# Mutating an antibody Fv against a PqqD family protein

The binder covered a largely helical surface of a PqqD family protein from Bacillota, where hydrophobic side chains lay among charged ones, bordered by loops and strands.

Target sequence: MDQNTNPEARNGDRKYRVRPGFVLREIAGEAAIIPVDGQGAFGNAIMAPNQTAAFLWKAFEQPRTIEEVVAAALEQFDAPRDTIRPAVEKFVMESLNLKTFEEVV

Starting Fv: VH: QVQLQQPGAELVQPGTSVRLSCKASGYVFTFYYMHWVKQRPGQGLEWIGEINPDDGKTNYNEKFKTKATLTVDKSSSTAYMQLSSLTSEDSAVYYCTRSTLLIGNFDYWGQGTLVTVSA VL: DIQMTQSPASLSASVGETVTITCRASGNINNNLAWYQQKQGKSPQLLVYNANILADGVPSRFSGSESGTQYSLKINSLQPEDFGSYYCQHGFSYPFTFGSGTKLELK

Here is the predicted structure of the unmutated complex.
């Protein structure tokens, strides 16, 4: 097996997931991301994802690589890989910045 | 490479309607909500409303609920806004803009269409 | 409706100065606040989202911060290309609203 020192291959091994303090629920037919606190305090906003964001969120409820989720999205959506991958990458980056996702080491 | 293309100007008569277009490219059109924003000279920015291009569902600012109608054509990746019963108060630049997936921030904007309502 | 009270309405400054523009939300927006720059005759461009995160390609001399319902945009060491209008905007709840704008002019 080739030993691959390509930075892109190493980034492809990184896994991401929804932080445990956030849940996706359907309320009155609409998706909502709700902060939950094991200590009973709430301070964060409820987010209202569209169906694409809800799909991507669900895919990261277990630790996943970006490539695994891109593959799942390609099965779900009729769109080219070169448009789906940037959408997944941007979603992960934004979710990390919003502190709703974490990298799994 | 993400682009929202709008015509530059529309000159229209009071009491008529106009349909403004916004052609999207460089991304999956149905993944992101499209929004419309009004800017009159010397006044700030006003959010008009949004449309989900996947199912056509809309949410309007109550101020514009009877003025604006948002639609999409998925096959051409084009969003539309129709403005009805035009008055001089409707003379403005109208932008289309795309929101991000989780929050209502606008990461790409069209160049805007200047609508001039004159007799 | 949540209103965004932006100040100052106009501001004159020289190249190299540091300026701060503020927006106060009339209710809790949980950091769902963006800052936009609009140069004369152009469309707005996103600078900051979620109160303090720089958009891609935005110079590090821009920074956003928050304290309660008050949000600030700071521009360190102004450059000639920084003059124009600035708007805040919340996306927390419908309707989305913008601040009234700040025109930043060369002194």
């Amino acid at each position: 097996m080739d030993q691959n020192t390509n930075p892109e291959a190493r980034n492809g091994d990184r896994k991401y997931r929804v932080r445990p303090g956030f849940v996706l629920r359907e309320i009155a037919g609409e998706a909502a991301i709700i902060p939950v606190d094991g200590q009973g305090a709430f301070g964060n906003a409820i987010m209202a994802p569209n169906q694409t964001a809800a799909f991507l969120w669900k895919a990261f409820e277990q630790p996943r690589t970006i490539e695994e989720v891109v593959a799942a999205a390609l099965e779900q959506f009729d769109a080219p890989r070169d448009t789906i991958r940037p959408a997944v990458e941007k979603f992960v980056m934004e979710s990390l910045n919003l502190k709703t996702f974490e990298e799994v080491v | 490479q993400v682009q929202l293309q709008q015509p530059g100007a529309e000159l229209v008569q009071p009491g008529t309607s106009v349909r403004l277009s916004c052609k999207a490219s460089g991304y999956v059109f149905t993944f992101y909500y499209m929004h419309w924003v009004k800017q009159r000279p010397g006044q700030g920015l006003e959010w008009i409303g949004e449309i989900n291009p996947d199912d056509g569902k809309t949410n309007y600012n109550e101020k514009f609920k009877t003025k604006a109608t948002l639609t999409v054509d998925k096959s051409s990746s084009t969003a539309y806004m129709q403005l009805s019963s035009l008055t001089s108060e409707d003379s403005a630049v109208y932008y289309c803009t795309r929101s991000t997936l989780l929050i209502g921030n606008f990461d790409y904007w069209g160049q805007g269409t200047l609508v001039t309502v004159s007799a | 409706d949540i209103q965004m009270t932006q100040s100052p309405a106009s501001l004159s400054a020289s190249v190299g100065e540091t300026v701060t523009i503020t927006c106060r939300a009339s209710g809790n927006i949980n950091n769902n606040l963006a800052w936009y720059q609009q140069k004369q005759g152009k469309s707005p461009q996103l600078l900051v989202y979620n109160a303090n995160i720089l958009a891609d390609g935005v110079p590090s001399r821009f920074s956003g911060s928050e304290s309660g319902t008050q949000y600030s945009l700071k521009i360190n060491s102004l450059q000639p290309e920084d003059f124009g209008s600035y708007y805040c905007q919340h996306g927390f709840s419908y309707p989305f609203t913008f601040g009234s704008g700040t025109k930043l002019e060369l002194k």

Every structure and outcome here was computed, with no binding measurements behind it. Binder residues are labelled VH or VL and numbered sequentially along each chain; residues without a chain label belong to the target.

## VL N50I

VL N50I left predicted binding about the same. In CDR-L2, asparagine had rested against L98, whereas isoleucine leaned on N97, and VL Y49 lost its hydrogen bond to N97. The starting design was kept.

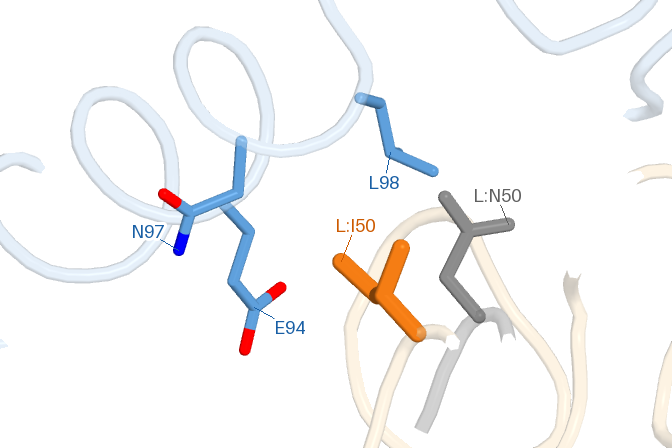
VL N50I near target E94, N97 and L98, with the old side chain gray, the new one orange and the target blue. Only one of the repeated predictions is pictured each time, with dashes for its possible hydrogen bonds; the text goes by what most predictions agree on, which may be fewer bonds.

## VH F31I

VH F31I made a poorer predicted binder. The CDR-H1 phenylalanine had packed against T52, F77, I84 and A87, with its backbone hydrogen-bonded to N50. Isoleucine kept that bond but lost I84 and A87, probably for lack of reach, and VH L101 lost touch with T52.

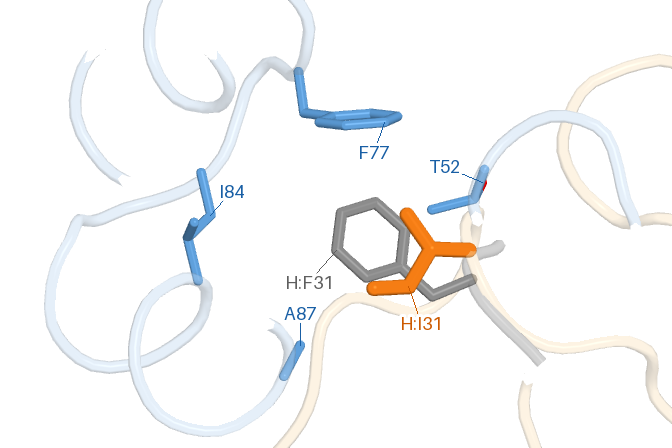
VH F31I among target T52, F77, I84 and A87.

## VH F31Y

With VH F31Y, the Fv was a far poorer predicted binder. It could not be placed reliably on the target, so its contacts were unknown. Tyrosine adds only a hydroxyl, which may have been too bulky or polar for this mostly hydrophobic site.

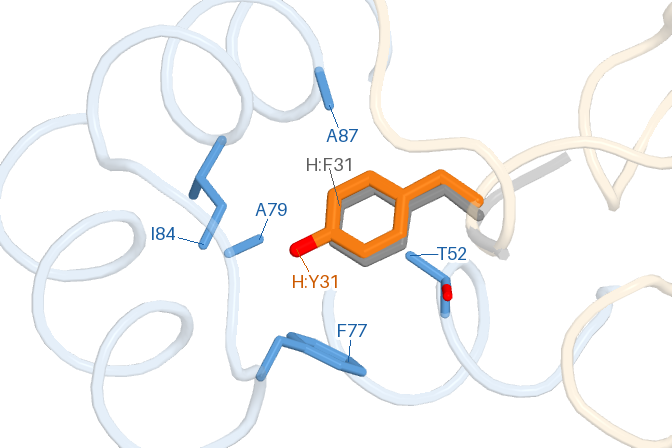
VH F31Y laid onto the earlier design's pose, beside target T52, F77, A79, I84 and A87.

## VH L102A, I103R and D107F

Combining VH L102A, I103R and D107F gave a far poorer predicted binder, with no dependable binding orientation. In the original CDR-H3, VH L102 had contacted F91 and L98, VH I103 had contacted L98, and VH D107 had formed a salt bridge with K90. Hydrophobic packing and charge pairing were probably disrupted together, so no single mutation could be blamed.

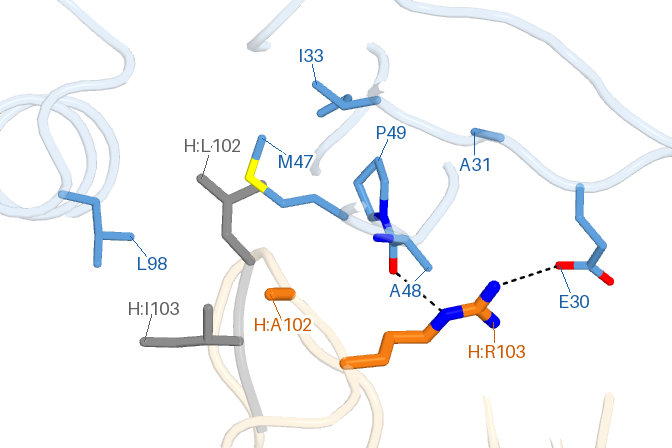
VH L102A and I103R near target E30, I33, M47 and L98.

## VH D54L and L102R

The VH D54L and L102R mutant was a poorer predicted binder. In CDR-H2, leucine packed against Q51, which aspartate had only grazed, but the arginine lost F91 and L98 and found no stable partner. Its charge likely suited that hydrophobic patch badly. New hydrogen bonds joined the VH T30 backbone to T52 and VH D55 to Q51, while VH F31 lost I84 and VH L101 lost T52.

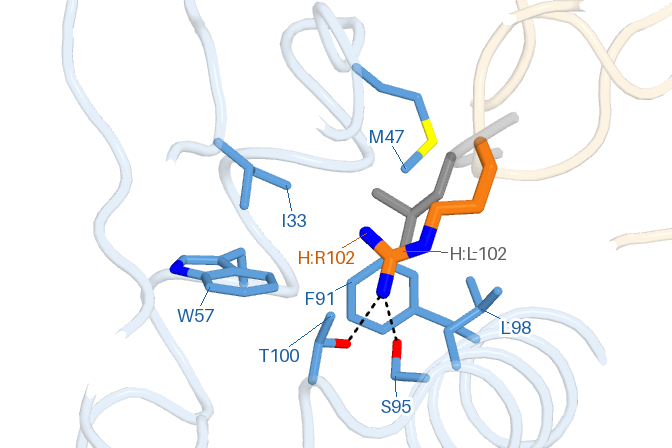
VH L102R among target I33, M47, W57, F91 and L98.

## VH F31H, VH Y33W and VL F92W

A far poorer predicted binder came from VH F31H, VH Y33W and VL F92W. Previously, VH Y33 had rested on N50 and VL F92 had brushed A45; the new complex was too uncertain to interpret. A polar histidine in the hydrophobic site of VH F31 was a plausible cause, though either tryptophan could have contributed.

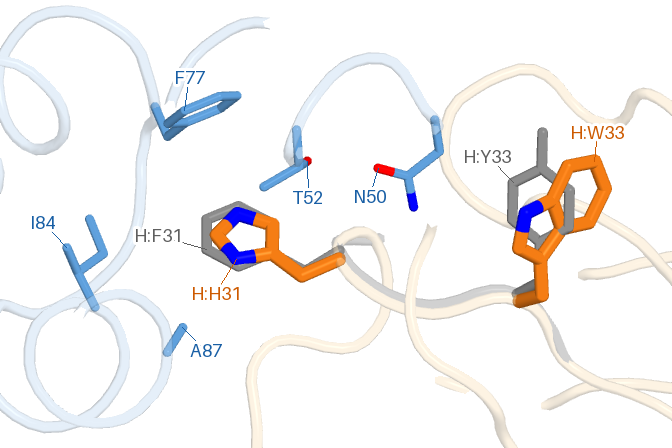
VH F31H and Y33W laid onto the earlier design's pose, near target N50, T52, F77, I84 and A87.

## VH D54A and L102G

VH D54A with L102G yielded a poorer predicted binder. Alanine skimmed Q51 much as aspartate had, while glycine traded packing on F91 and L98 for faint contact with M47 and A48. Losing the leucine side chain seemed the likelier cause.

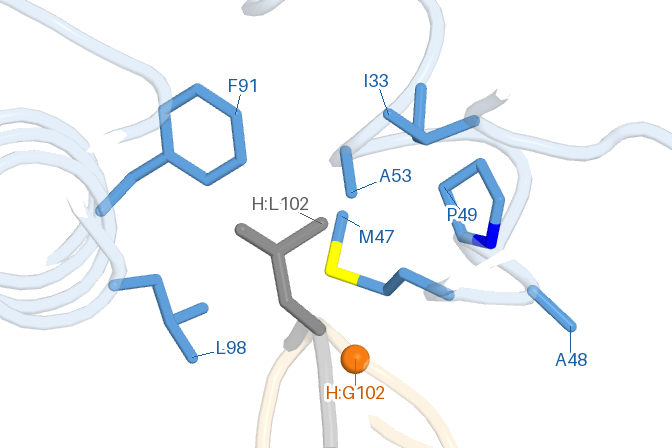
VH L102G near target M47, A48, F91 and L98.

## VH Y32T and D54S

The pair VH Y32T and D54S also made a poorer predicted binder. Tyrosine had lightly touched N50, A87 and K90, and threonine reached only N50. Serine, like aspartate, hardly met Q51. Such marginal contacts did not clearly explain the decline.

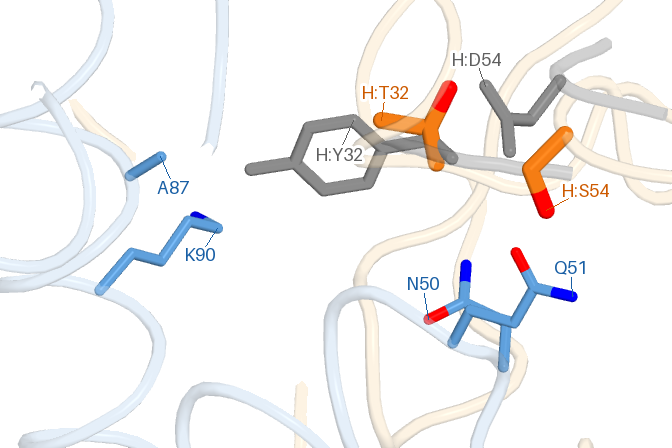
VH Y32T and D54S beside target N50, Q51, A87 and K90.

## VH V28Y, F31H and L101W

Together, VH V28Y, F31H and L101W produced a far poorer predicted binder that lacked a trustworthy pose. VH V28 had lain against A79 and T83, and VH L101 against T52 and F91. The larger rings may have crowded these sites, but replacing VH F31 might have been enough by itself.

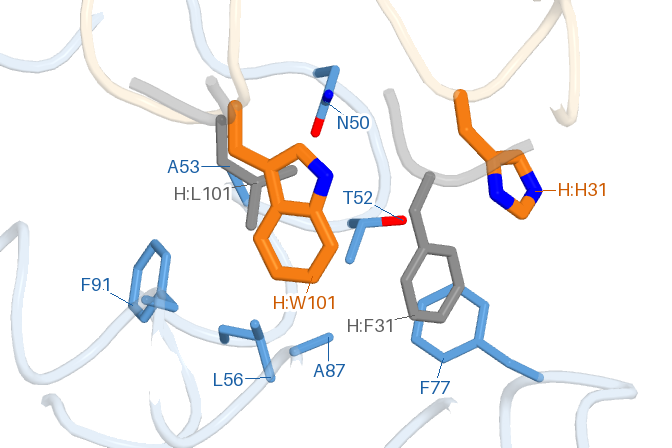
VH L101W and F31H among target T52, A53, F77, A87 and F91.

## VH V28A, D55N and T100Y

VH V28A, D55N and T100Y gave a better predicted binder than the starting design. In CDR-H3, threonine had contacted E94, whereas tyrosine lay against both K90 and E94, and VH L102 picked up W57. Alanine gave up A79 and only grazed T83, while VH position 55 had no lasting contact in either form.

A ring covering the aliphatic stems of two charged residues could explain the gain, although no mutant isolated it. All three mutations entered the best design so far.

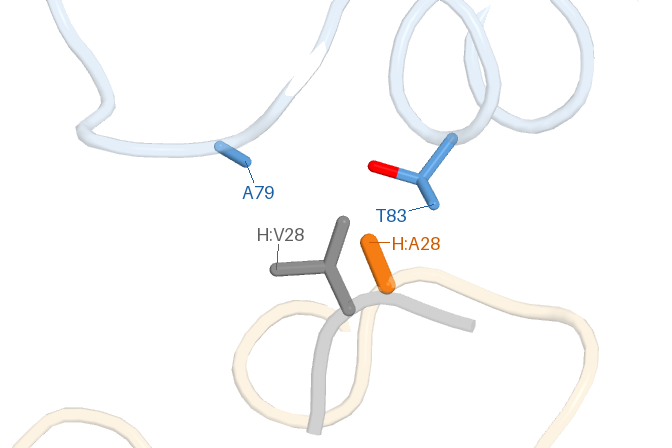
VH V28A beside target A79 and T83.

## VH L101F

Adding VH L101F made a better predicted binder again. In the best design so far, leucine had packed only against F91. Phenylalanine reached A53, K90, F91 and E94 and made a backbone hydrogen bond to E94, while VH Y32 settled against K90. The broad ring apparently filled space between helices that leucine had left open, and it was carried forward.

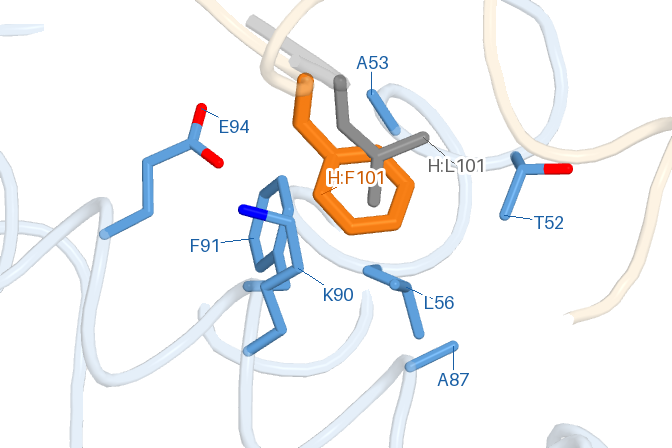
VH L101F among target A53, K90, F91 and E94.

## VL F92Y

The VL F92Y mutant was neither a better nor a poorer predicted binder. Either ring at this CDR-L3 position lay against A45, and the hydroxyl added no contact. Phenylalanine stayed.

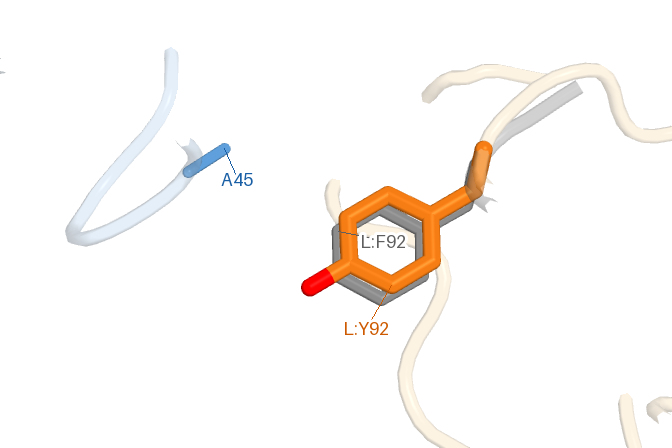
VL F92Y beside target A45.

## VH F101L and I103L

Pairing the reversion VH F101L with VH I103L left a poorer predicted binder than the best design so far. VH L101 contacted T52 and F91 but lacked the ring's wider packing and the backbone bond to E94. VH Y32 also lost K90, and VH L102 lost W57. VH L103 sat more firmly on L98, apparently too little to compensate, and the mutant was dropped.

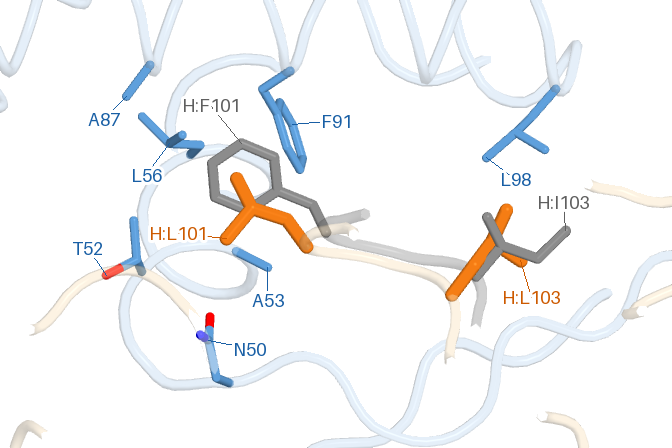
VH F101L and I103L near target T52, A53, F91 and L98.

## VH Y33Q and I103L

VH Y33Q with I103L produced a better predicted binder, and both were kept. Glutamine replaced tyrosine's packing on N50 with a hydrogen bond, a natural pairing of amides. Where isoleucine had only brushed E94 and L98, leucine packed against L98 and its backbone bonded to E94. VH F101 gained A87, while VH L102 lost W57. Either mutation, or both, could have driven the improvement.

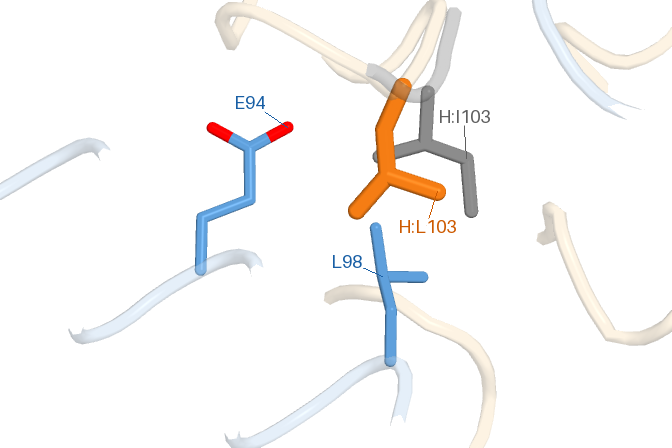
VH I103L beside target E94 and L98.

## VH N52H and Y100K

VH N52H and Y100K turned the best design so far into a far poorer predicted binder. Histidine pressed against N50 and Q51 without asparagine's hydrogen bond to Q51, and VH Q33 lost its bond to N50. Lysine kept E94 but lost K90, perhaps through charge repulsion, and VH Y32 also left K90. New backbone bonds from VH T30 and VH F31 to T52, plus packing of VH A28 on T83, did not make up the difference.

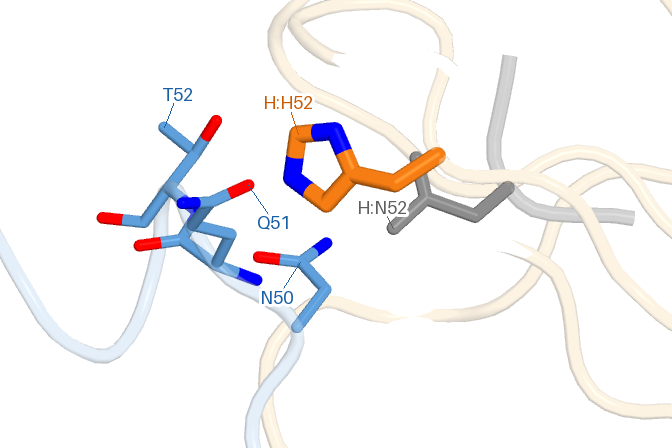
VH N52H near target N50, Q51 and T52.

## The resulting design

The overall best carried VH V28A, Y33Q, D55N, T100Y, L101F and I103L, with VL unchanged. It was a far better predicted binder than the start, with a confidently modelled interface.

Final Fv: VH: QVQLQQPGAELVQPGTSVRLSCKASGYAFTFYQMHWVKQRPGQGLEWIGEINPDNGKTNYNEKFKTKATLTVDKSSSTAYMQLSSLTSEDSAVYYCTRSYFLLGNFDYWGQGTLVTVSA VL: DIQMTQSPASLSASVGETVTITCRASGNINNNLAWYQQKQGKSPQLLVYNANILADGVPSRFSGSESGTQYSLKINSLQPEDFGSYYCQHGFSYPFTFGSGTKLELK

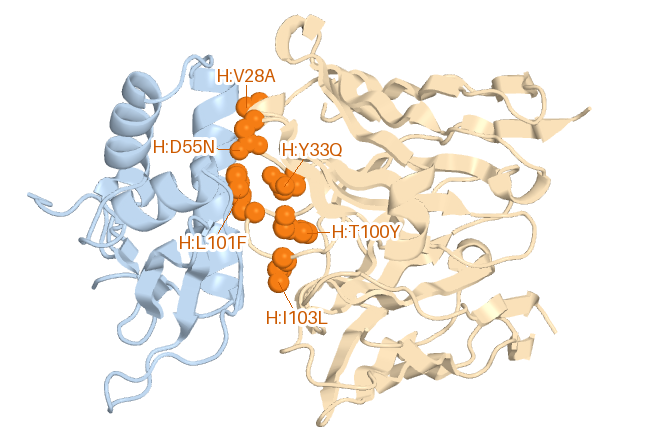
The final complex, with the target pale blue, the binder pale orange and the mutated side chains as orange spheres.

## What this target wanted

The predictions favored a hydrophobic center supplied by VH: phenylalanine at 31 against F77, I84 and A87, phenylalanine at 101 against A53 and F91, and leucines at 102 and 103 over L98. Tyrosine at VH 100 covered K90 and E94, while the backbone of VH 101 to 103 hydrogen-bonded to E94.

Around that center, the favored design offered polar partners: VH Q33 for N50, VH N52 and VH D54 for Q51, VH K57 for E30, VH D107 for K90, and VL Y49 for N97. The single VL mutations made little difference.

The predictions argued most clearly against replacing VH F31, even with tyrosine. On evidence from combined mutations only, they also disfavored tiny or positively charged residues at VH 102, and histidine at VH 52 together with lysine at VH 100.